Researcher: This site on a bacterial plasmid stabilization system protein mixes hydrophobic side chains with glutamines and charges of both signs, mostly on helices. A nanobody must cover the greasy parts while accommodating their polar neighbours.

The target is: MEFHIELTELALEMIGAIKDRREQQGIIHRIQKLKREPLQQGKPLTGDLKGLYSVRAVGQRYRVVYQVKSEKIIVVVVGVGRRKEGDKKDVYTLLKKLLERPDG

The starting nanobody is: EVQLVESGGGLVKPGGSLRLSCAASGFNFIFSILAWFRQAPGKEREFVSAINVLDDTKYADSVKGRFTISRDNAKNSLYLQMNSLRAEDTAVYYCAAKQAYDESSEMAYWGQGTLVTVSS

Predicted structure:
């Protein structure tokens, strides 16, 4: 069963900001693999990112963060970025801010 | 400078095949939406096929099952395999591109075109 992949505007911006073309290509290739068995490839995230999954890309430097809408057979890639644990530019830290911000 | 250069057009009999190529340079090819359009004499330019950054493809109803779009990121090249050609496929074929993040409804870059003539 092959899932359709959608990229959010945020994910497109994050991928587009990657200056290294080979890394960008590697990320795109990794995303394409999510068309098959997306729930078996990624690890489920917890806390503020609960309900999302992540996979590694370009070795261990990048994470692709996505949601699986199994009833629609759709994967929604919500963000892409470097894993920099403890850094404000860490992809998970950035996504927590950008995806959960109501008023405040 | 951005360049899109089409090749592979020519004269072919109905039922025949042609393969069009588009060599691209001067922009981020791998992070682009790529497309083929065509324009017959006296008609408006029309969509033929597109391929996105994830290799998902779209086709105009008039060409589905006969035409196949593909891309080769290593060669910065876009292709259109045209099989079972018909007289109504006669047109100038254009390669077009836009960056994946570009939200415009219009393609940003266009080639000069290559003529395909399907005639007995």
């Amino acid at each position: 069963m092959e899932f359709h992949i959608e990229l959010t505007e945020l994910a497109l911006e994050m991928i587009g900001a990657i200056k290294d073309r080979r890394e960008q290509q590697g990320i795109i290739h990794r995303i394409q693999k999510l068309k098959r068995e997306p729930l078996q490839q990624g690890k489920p995230l917890t806390g503020d990112l609960k309900g999302l999954y992540s996979v590694r890309a370009v070795g261990q430097r990048y994470r692709v963060v996505y949601q699986v809408k199994s009833e629609k057979i759709i994967v929604v890639v919500v963000g892409v970025g470097r894993r920099k644990e403890g850094d404000k530019k860490d992809v998970y830290t950035l996504l927590k801010k950008l995806l959960e911000r109501p008023d405040g | 400078e951005v360049q899109l250069v089409e090749s592979g057009g020519g004269l072919v009999k109905p039922g025949g095949s042609l393969r069009l190529s588009c060599a691209a340079s001067g922009f981020n090819f791998i992070f682009s939406i790529l497309a083929w359009f065509r324009q017959a004499p006296g008609k408006e330019r029309e969509f033929v096929s597109a391929i996105n950054v994830l290799d998902d493809t779209k086709y105009a109803d008039s060409v589905k099952g006969r035409f196949t779009i593909s891309r080769d990121n290593a060669k910065n090249s876009l292709y259109l395999q045209m099989n079972s050609l018909r007289a109504e496929d006669t047109a100038v074929y254009y390669c077009a591109a836009k960056q994946a993040y570009d939200e415009s409804s219009e393609m940003a870059y266009w080639g000069q075109g290559t003529l395909v003539t399907v005639s007995s």

Modeller: Every structure and binding outcome here is computed, not measured. Each variant is compared with the parent sequence, meaning the best design so far. Numbering runs sequentially along each chain, without an antibody scheme.

Researcher: What does Asn28Gln + Leu54Val do, in the binder's CDR1 and CDR2 loops?

Modeller: The pair is predicted to be very harmful. In the parent sequence, Asn28 rests against target Arg21 and hydrogen-bonds to Gln24, while Leu54 nestles among target Ile5, Leu7, Ile31 and Gln32. The variant has no reliable modelled placement, and the two effects cannot be separated.

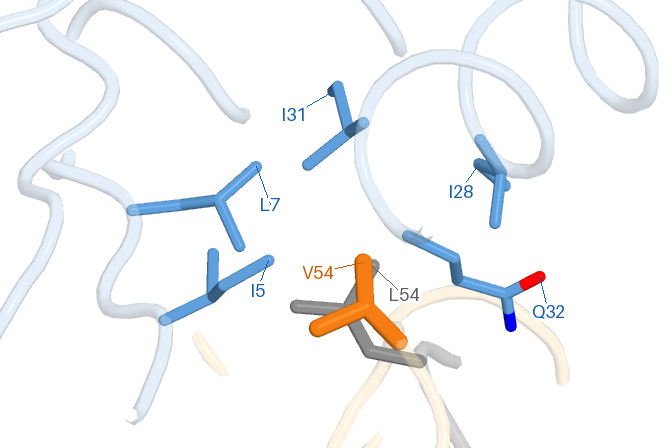
Leu54Val is shown with the old side chain gray, the new one orange, and target Ile5, Leu7, Ile31 and Gln32 blue. The close-ups each come from a single predicted structure, whose polar contacts are dashed; the discussion ignores those that don't recur across predictions.

Researcher: And Asn28His alone?

Modeller: It too is predicted to be very harmful, leaving the binding position uncertain. A bulkier ring may not fit where asparagine's small amide meets target Arg21 and Gln24.

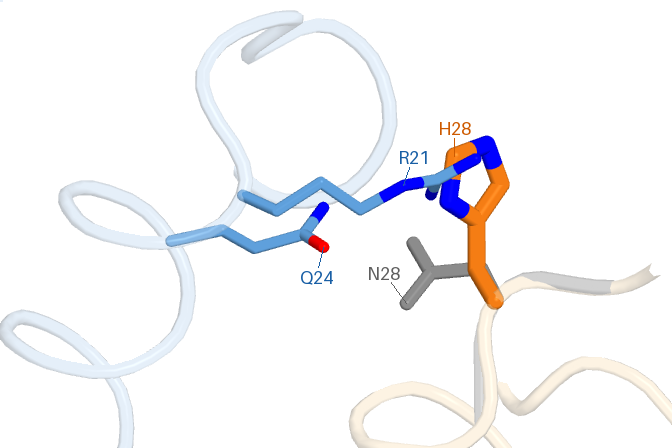
Asn28His is overlaid on the parent's pose beside target Arg21 and Gln24.

Researcher: What about Tyr101Arg, in CDR3?

Modeller: That is predicted to be helpful, and it enters the parent sequence. Arginine keeps tyrosine's contact with target Leu12 and also reaches Glu13. A long, positive side chain plausibly suits this acidic stretch of helix.

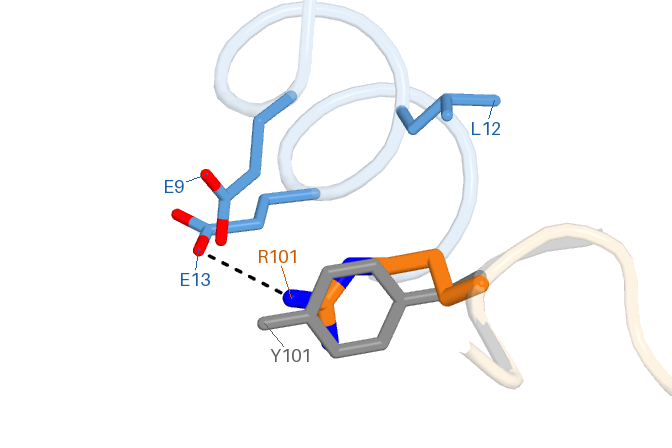
Tyr101Arg appears with target Glu9, Leu12 and Glu13.

Researcher: How does Leu54Ser + Arg101Ile fare?

Modeller: Together they are predicted to be severely harmful, and no dependable complex emerges. Serine gives up leucine's hydrophobic bulk, and isoleucine removes the positive charge near target Glu13. Either could be responsible.

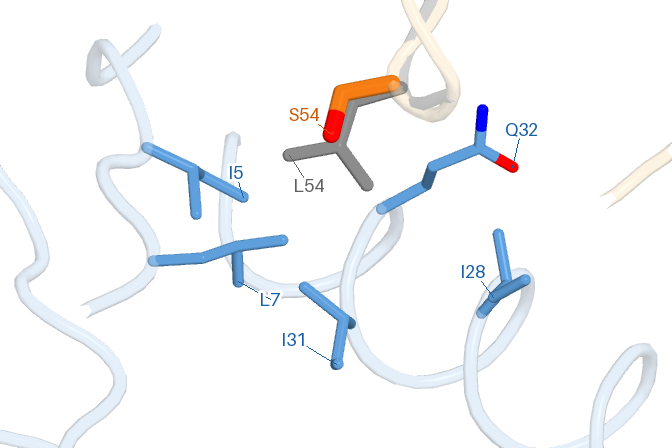
Leu54Ser is overlaid on the parent's pose near target Ile5, Leu7 and Ile31.

Researcher: What happens with Glu103Lys, in CDR3?

Modeller: The charge reversal is predicted to be helpful and is kept. Glutamate sits close to target Glu9, where like charges probably repel; lysine lies against that residue and forms a salt bridge. Binder Arg101 also gains contact with target Gly16.

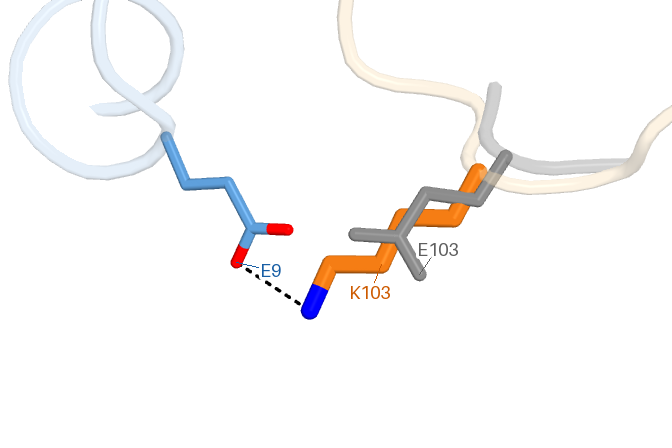
Glu103Lys is shown beside target Glu9.

Researcher: And Phe31Trp, in CDR1?

Modeller: It is predicted to be harmless but no improvement, so Phe31 stays. Phenylalanine covers target Leu12, Ile15, Gly16 and Gln24. Tryptophan trades Gln24 for Leu7 and Ile28 and hydrogen-bonds to Leu12's backbone. However, binder Ile30 loses target Gln25 and binder Arg101 loses Gly16, perhaps offsetting those gains.

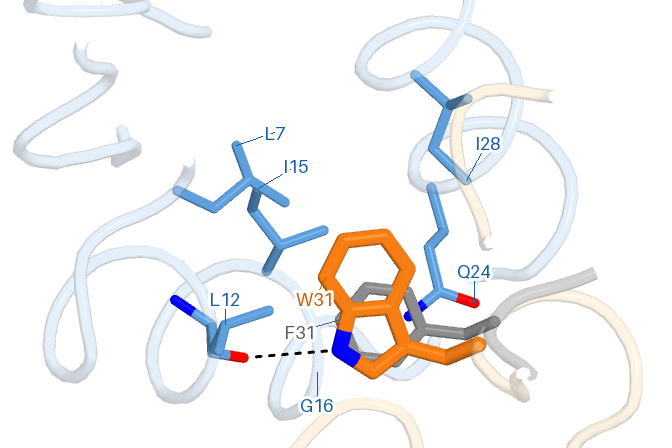
Phe31Trp appears among target Leu7, Leu12, Ile15, Gly16, Gln24 and Ile28.

Researcher: What does Leu54Glu do?

Modeller: This change is predicted to be very harmful, with no trustworthy docking arrangement. Burying a carboxylate against target Ile5, Leu7 and Ile31 would probably cost it water without supplying a countercharge.

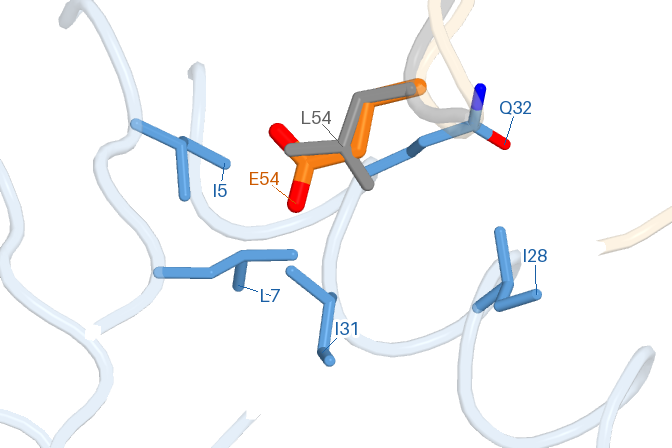
Leu54Glu is overlaid on the parent's pose near target Ile5, Leu7 and Ile31.

Researcher: How about Arg101Trp?

Modeller: Tryptophan is predicted to be harmful here. Arginine lies along target Leu12, Glu13 and Gly16, whereas the rigid, uncharged ring finds no lasting contact. Size alone seems insufficient.

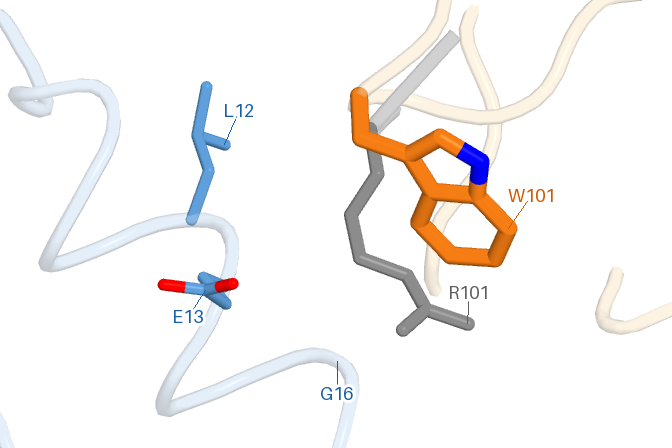
Arg101Trp is shown with target Leu12, Glu13 and Gly16.

Researcher: And Asp55Thr, in CDR2?

Modeller: That is predicted to be harmful. Aspartate hydrogen-bonds to target Gln32, while threonine only grazes Gln32 and Lys35. Its hydroxyl apparently cannot stand in for the carboxylate.

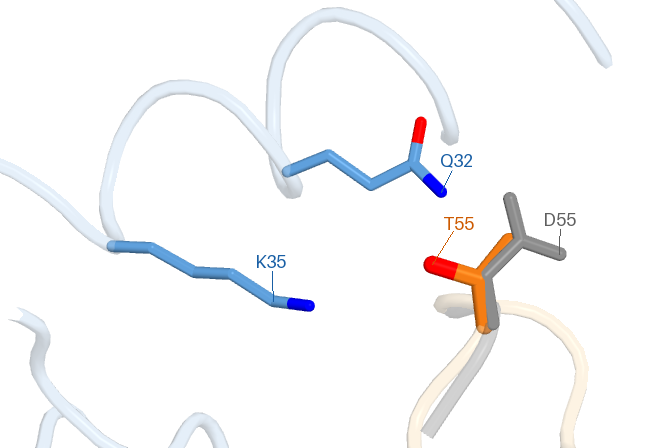
Asp55Thr appears beside target Gln32 and Lys35.

Researcher: What comes of Asn28Asp?

Modeller: The change is predicted to be harmful. Aspartate stays against target Arg21 and even forms a salt bridge with it, but the hydrogen bond to Gln24 disappears. Asparagine can donate a hydrogen bond where aspartate cannot, which may matter more than pairing charges.

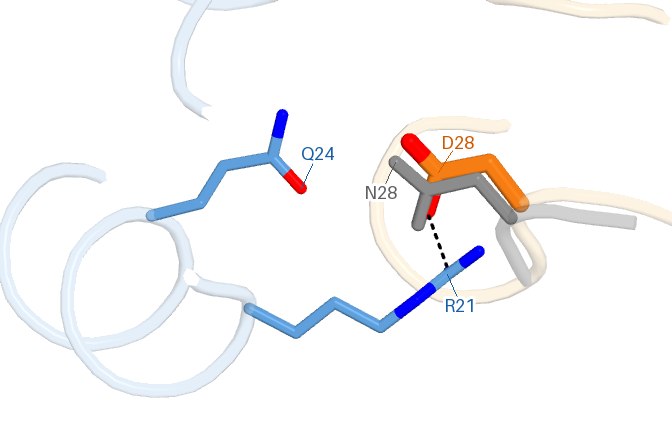
Asn28Asp is shown with target Arg21 and Gln24.

Researcher: What about Leu54Ile?

Modeller: Even this isomer is predicted to be very harmful. Isoleucine still touches target Ile5 and Gln32 but loses Leu7 and Ile31, along with the hydrogen bonds from the binder's backbone to Gln32 and Lys35. Binder Asp56 also loses its salt bridge to target Lys35. Branching nearer the backbone may unsettle the loop's fit.

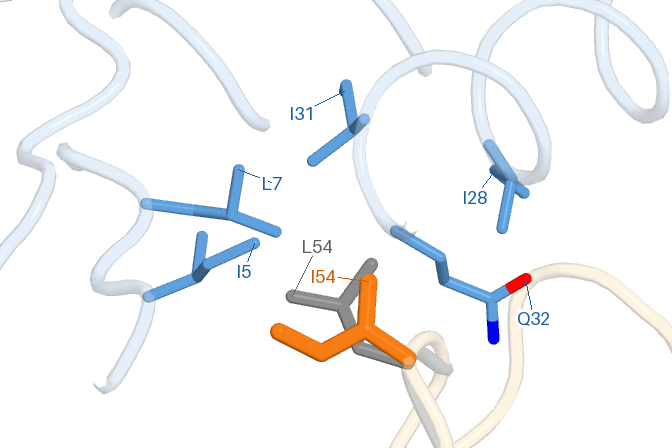
Leu54Ile appears among target Ile5, Leu7, Ile31 and Gln32.

Researcher: And Leu54Ile + Asp55Glu?

Modeller: The combination is predicted to be strongly harmful. Isoleucine here retains target Ile31 and the backbone bond to Lys35, but still lacks Leu7 and the backbone bond to Gln32. The longer Glu55 loses aspartate's hydrogen bond to target Gln32. A new one between binder Asp56 and target His4 does not compensate.

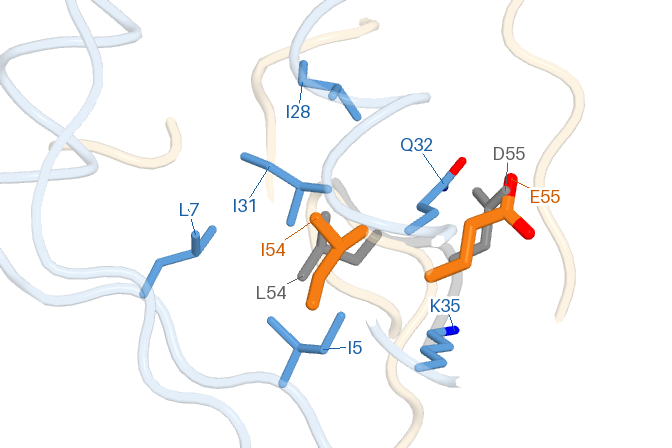
Leu54Ile + Asp55Glu is shown with target Ile5, Leu7, Ile31, Gln32 and Lys35.

Researcher: How does Phe29Glu + Leu54Thr fare, spanning CDR1 and CDR2?

Modeller: It is predicted to be very harmful, and the nanobody finds no convincing placement. Phe29 only brushes target Arg21, so replacing the closely fitted Leu54 with a small polar residue is the likelier cause, though this variant cannot establish that.

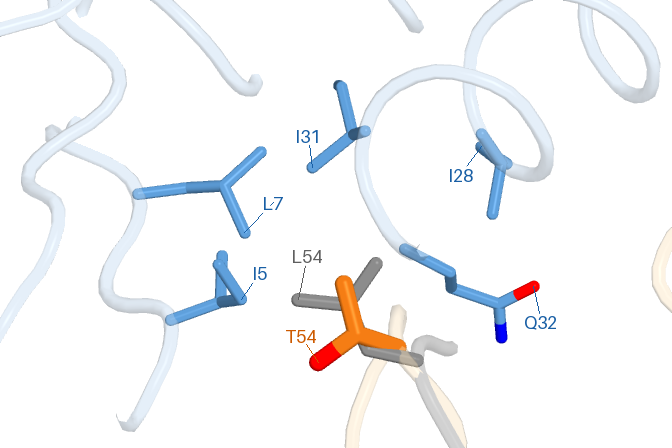
Leu54Thr appears near target Ile5, Leu7, Ile31 and Gln32.

Researcher: What about Phe27Ile + Val53Ile, in the same loops?

Modeller: This pair is predicted to be helpful, and both changes carry forward. Position 27 goes from skimming target Arg21 to having no stable contact. At 53, valine hardly reaches target Leu7, Ile28 and Gln32, while isoleucine settles against Leu7 and Ile28. Its extra carbon may fill a hydrophobic gap, but neither change is assessed alone.

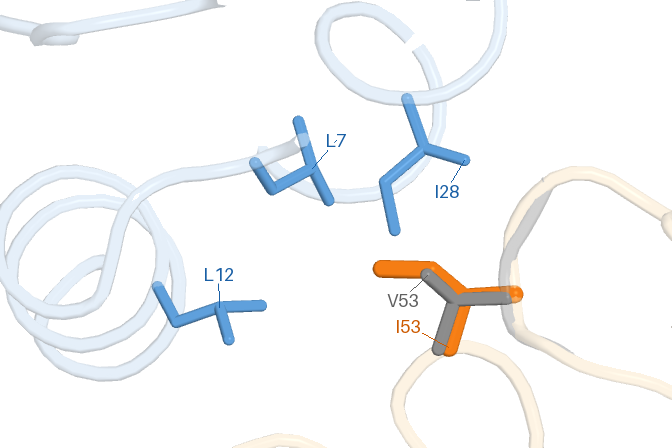
Val53Ile is shown with target Leu7, Leu12 and Ile28.

Researcher: What does Asn28Asp do in this parent sequence?

Modeller: Here it is predicted to be very harmful. Aspartate makes only glancing contact with target Arg21 and Gln24, with no salt bridge to replace the lost hydrogen bond. Binder Ile53 also loses target Ile28, and Arg101 loses a salt bridge it now makes with target Glu13, suggesting a wider shift.

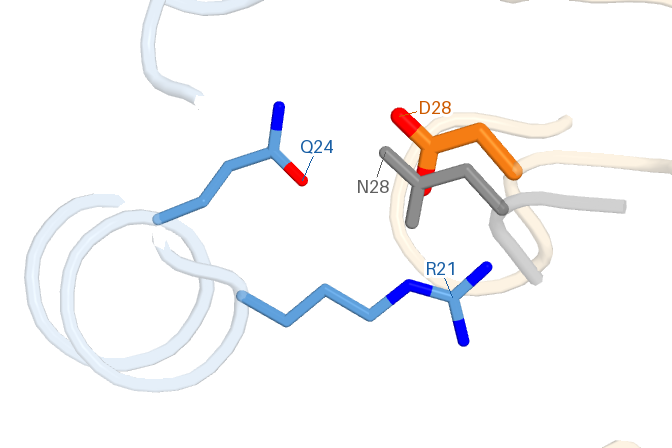
Asn28Asp appears beside target Arg21 and Gln24.

Researcher: And Phe31Asn?

Modeller: Asparagine is predicted to be severely harmful. Small and polar, it scarcely meets the patch around target Leu12 and Ile15 that phenylalanine covers. Binder Asn28, Leu54 and Arg101 lose contacts too, despite gains for binder Ile30 and Asn73 around target Arg21.

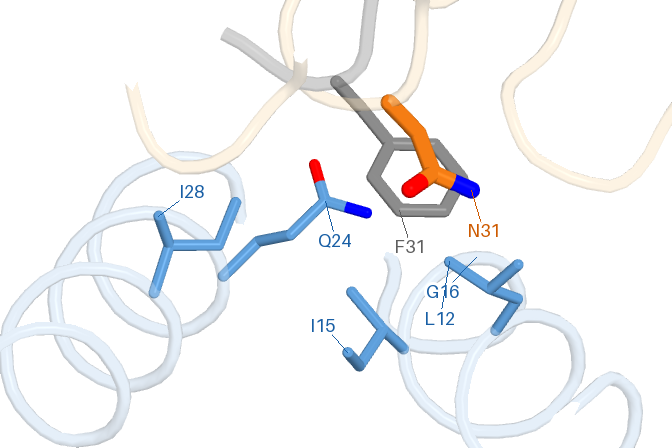
Phe31Asn is shown with target Leu12, Ile15, Gly16 and Gln24.

Researcher: What happens with Ile53Asp + Leu54Asn?

Modeller: These changes are jointly predicted to be very harmful, with no well-defined complex. Both put polar groups against the hydrophobic surface around target Leu7, probably a poor match, although their shares are unknown.

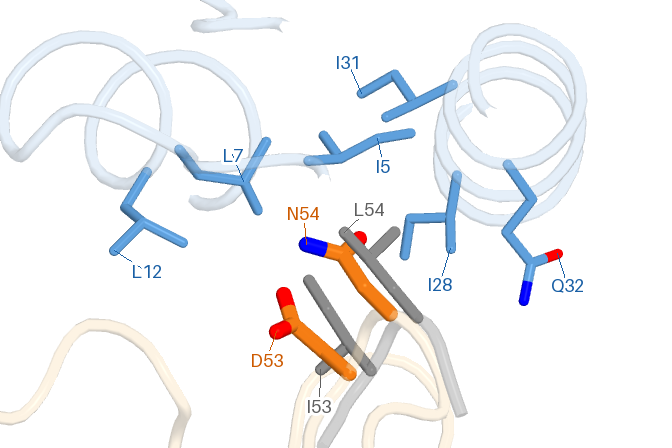
Ile53Asp + Leu54Asn is overlaid on the parent's pose near target Ile5, Leu7, Ile28 and Ile31.

Researcher: How about Arg101Tyr?

Modeller: Returning to tyrosine is predicted to be harmful. Arginine touches target Leu12, Glu13 and Gly16 and pairs its charge with Glu13; tyrosine holds no consistent contact in this setting. That supports a preference for a flexible cation.

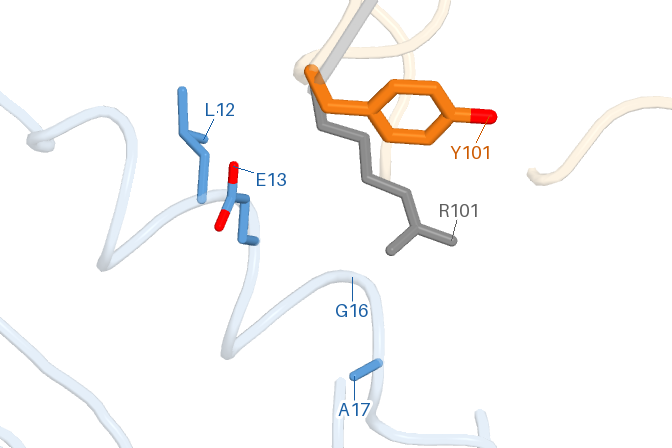
Arg101Tyr appears with target Leu12, Glu13, Gly16 and Ala17.

Researcher: And Phe31Leu?

Modeller: Leucine is predicted to be harmless, with no real gain, so it is not kept. It retains only target Ile15. Binder Asn28 loses its target contacts and Ile53 loses target Leu7, while binder Ile30 gains target Arg21 and Asn73 hydrogen-bonds to target Arg21 and Gln25. Phe31Asn shows the same gains, so contacts explain this tolerance poorly; hydrophobic character may be the difference.

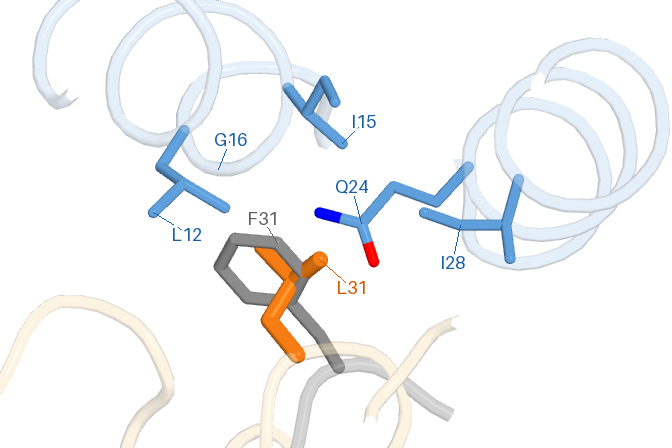
Phe31Leu is shown with target Leu12, Ile15, Gly16 and Gln24.

Researcher: Which design ranks highest overall?

Modeller: The one carrying Phe27Ile + Val53Ile + Tyr101Arg + Glu103Lys. It is predicted to be far better than the start, with a confidently modelled interface.

Its sequence is: EVQLVESGGGLVKPGGSLRLSCAASGINFIFSILAWFRQAPGKEREFVSAINILDDTKYADSVKGRFTISRDNAKNSLYLQMNSLRAEDTAVYYCAAKQARDKSSEMAYWGQGTLVTVSS

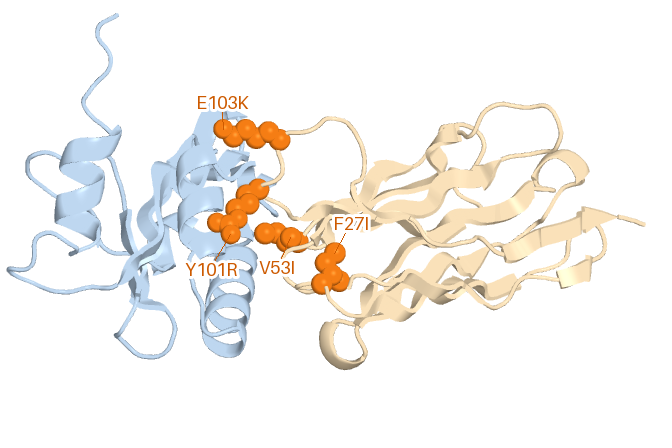
The whole complex shows the target in pale blue and the binder in pale orange, with side chains that differ from the start as orange spheres.

Researcher: What does this target want from a binder?

Modeller: The predictions favor a closely fitted hydrophobic pair in CDR2: Leu54 against target Ile5, Leu7 and Ile31, and probably Ile53 against Leu7 and Ile28. Beside them, binder Asp55 hydrogen-bonds to target Gln32, and Asp56 pairs with target Lys35. In CDR1, they favor asparagine's small, neutral amide at 28 and a sizeable hydrophobic residue at 31, whether phenylalanine, tryptophan or leucine. In CDR3, they favor flexible positive side chains, with Arg101 and Lys103 facing target Glu13 and Glu9.

They argue against replacing Leu54, even with isoleucine, and against histidine or aspartate at 28, a small polar residue at 31, threonine at 55, aromatic rings at 101 and negative charge at 103.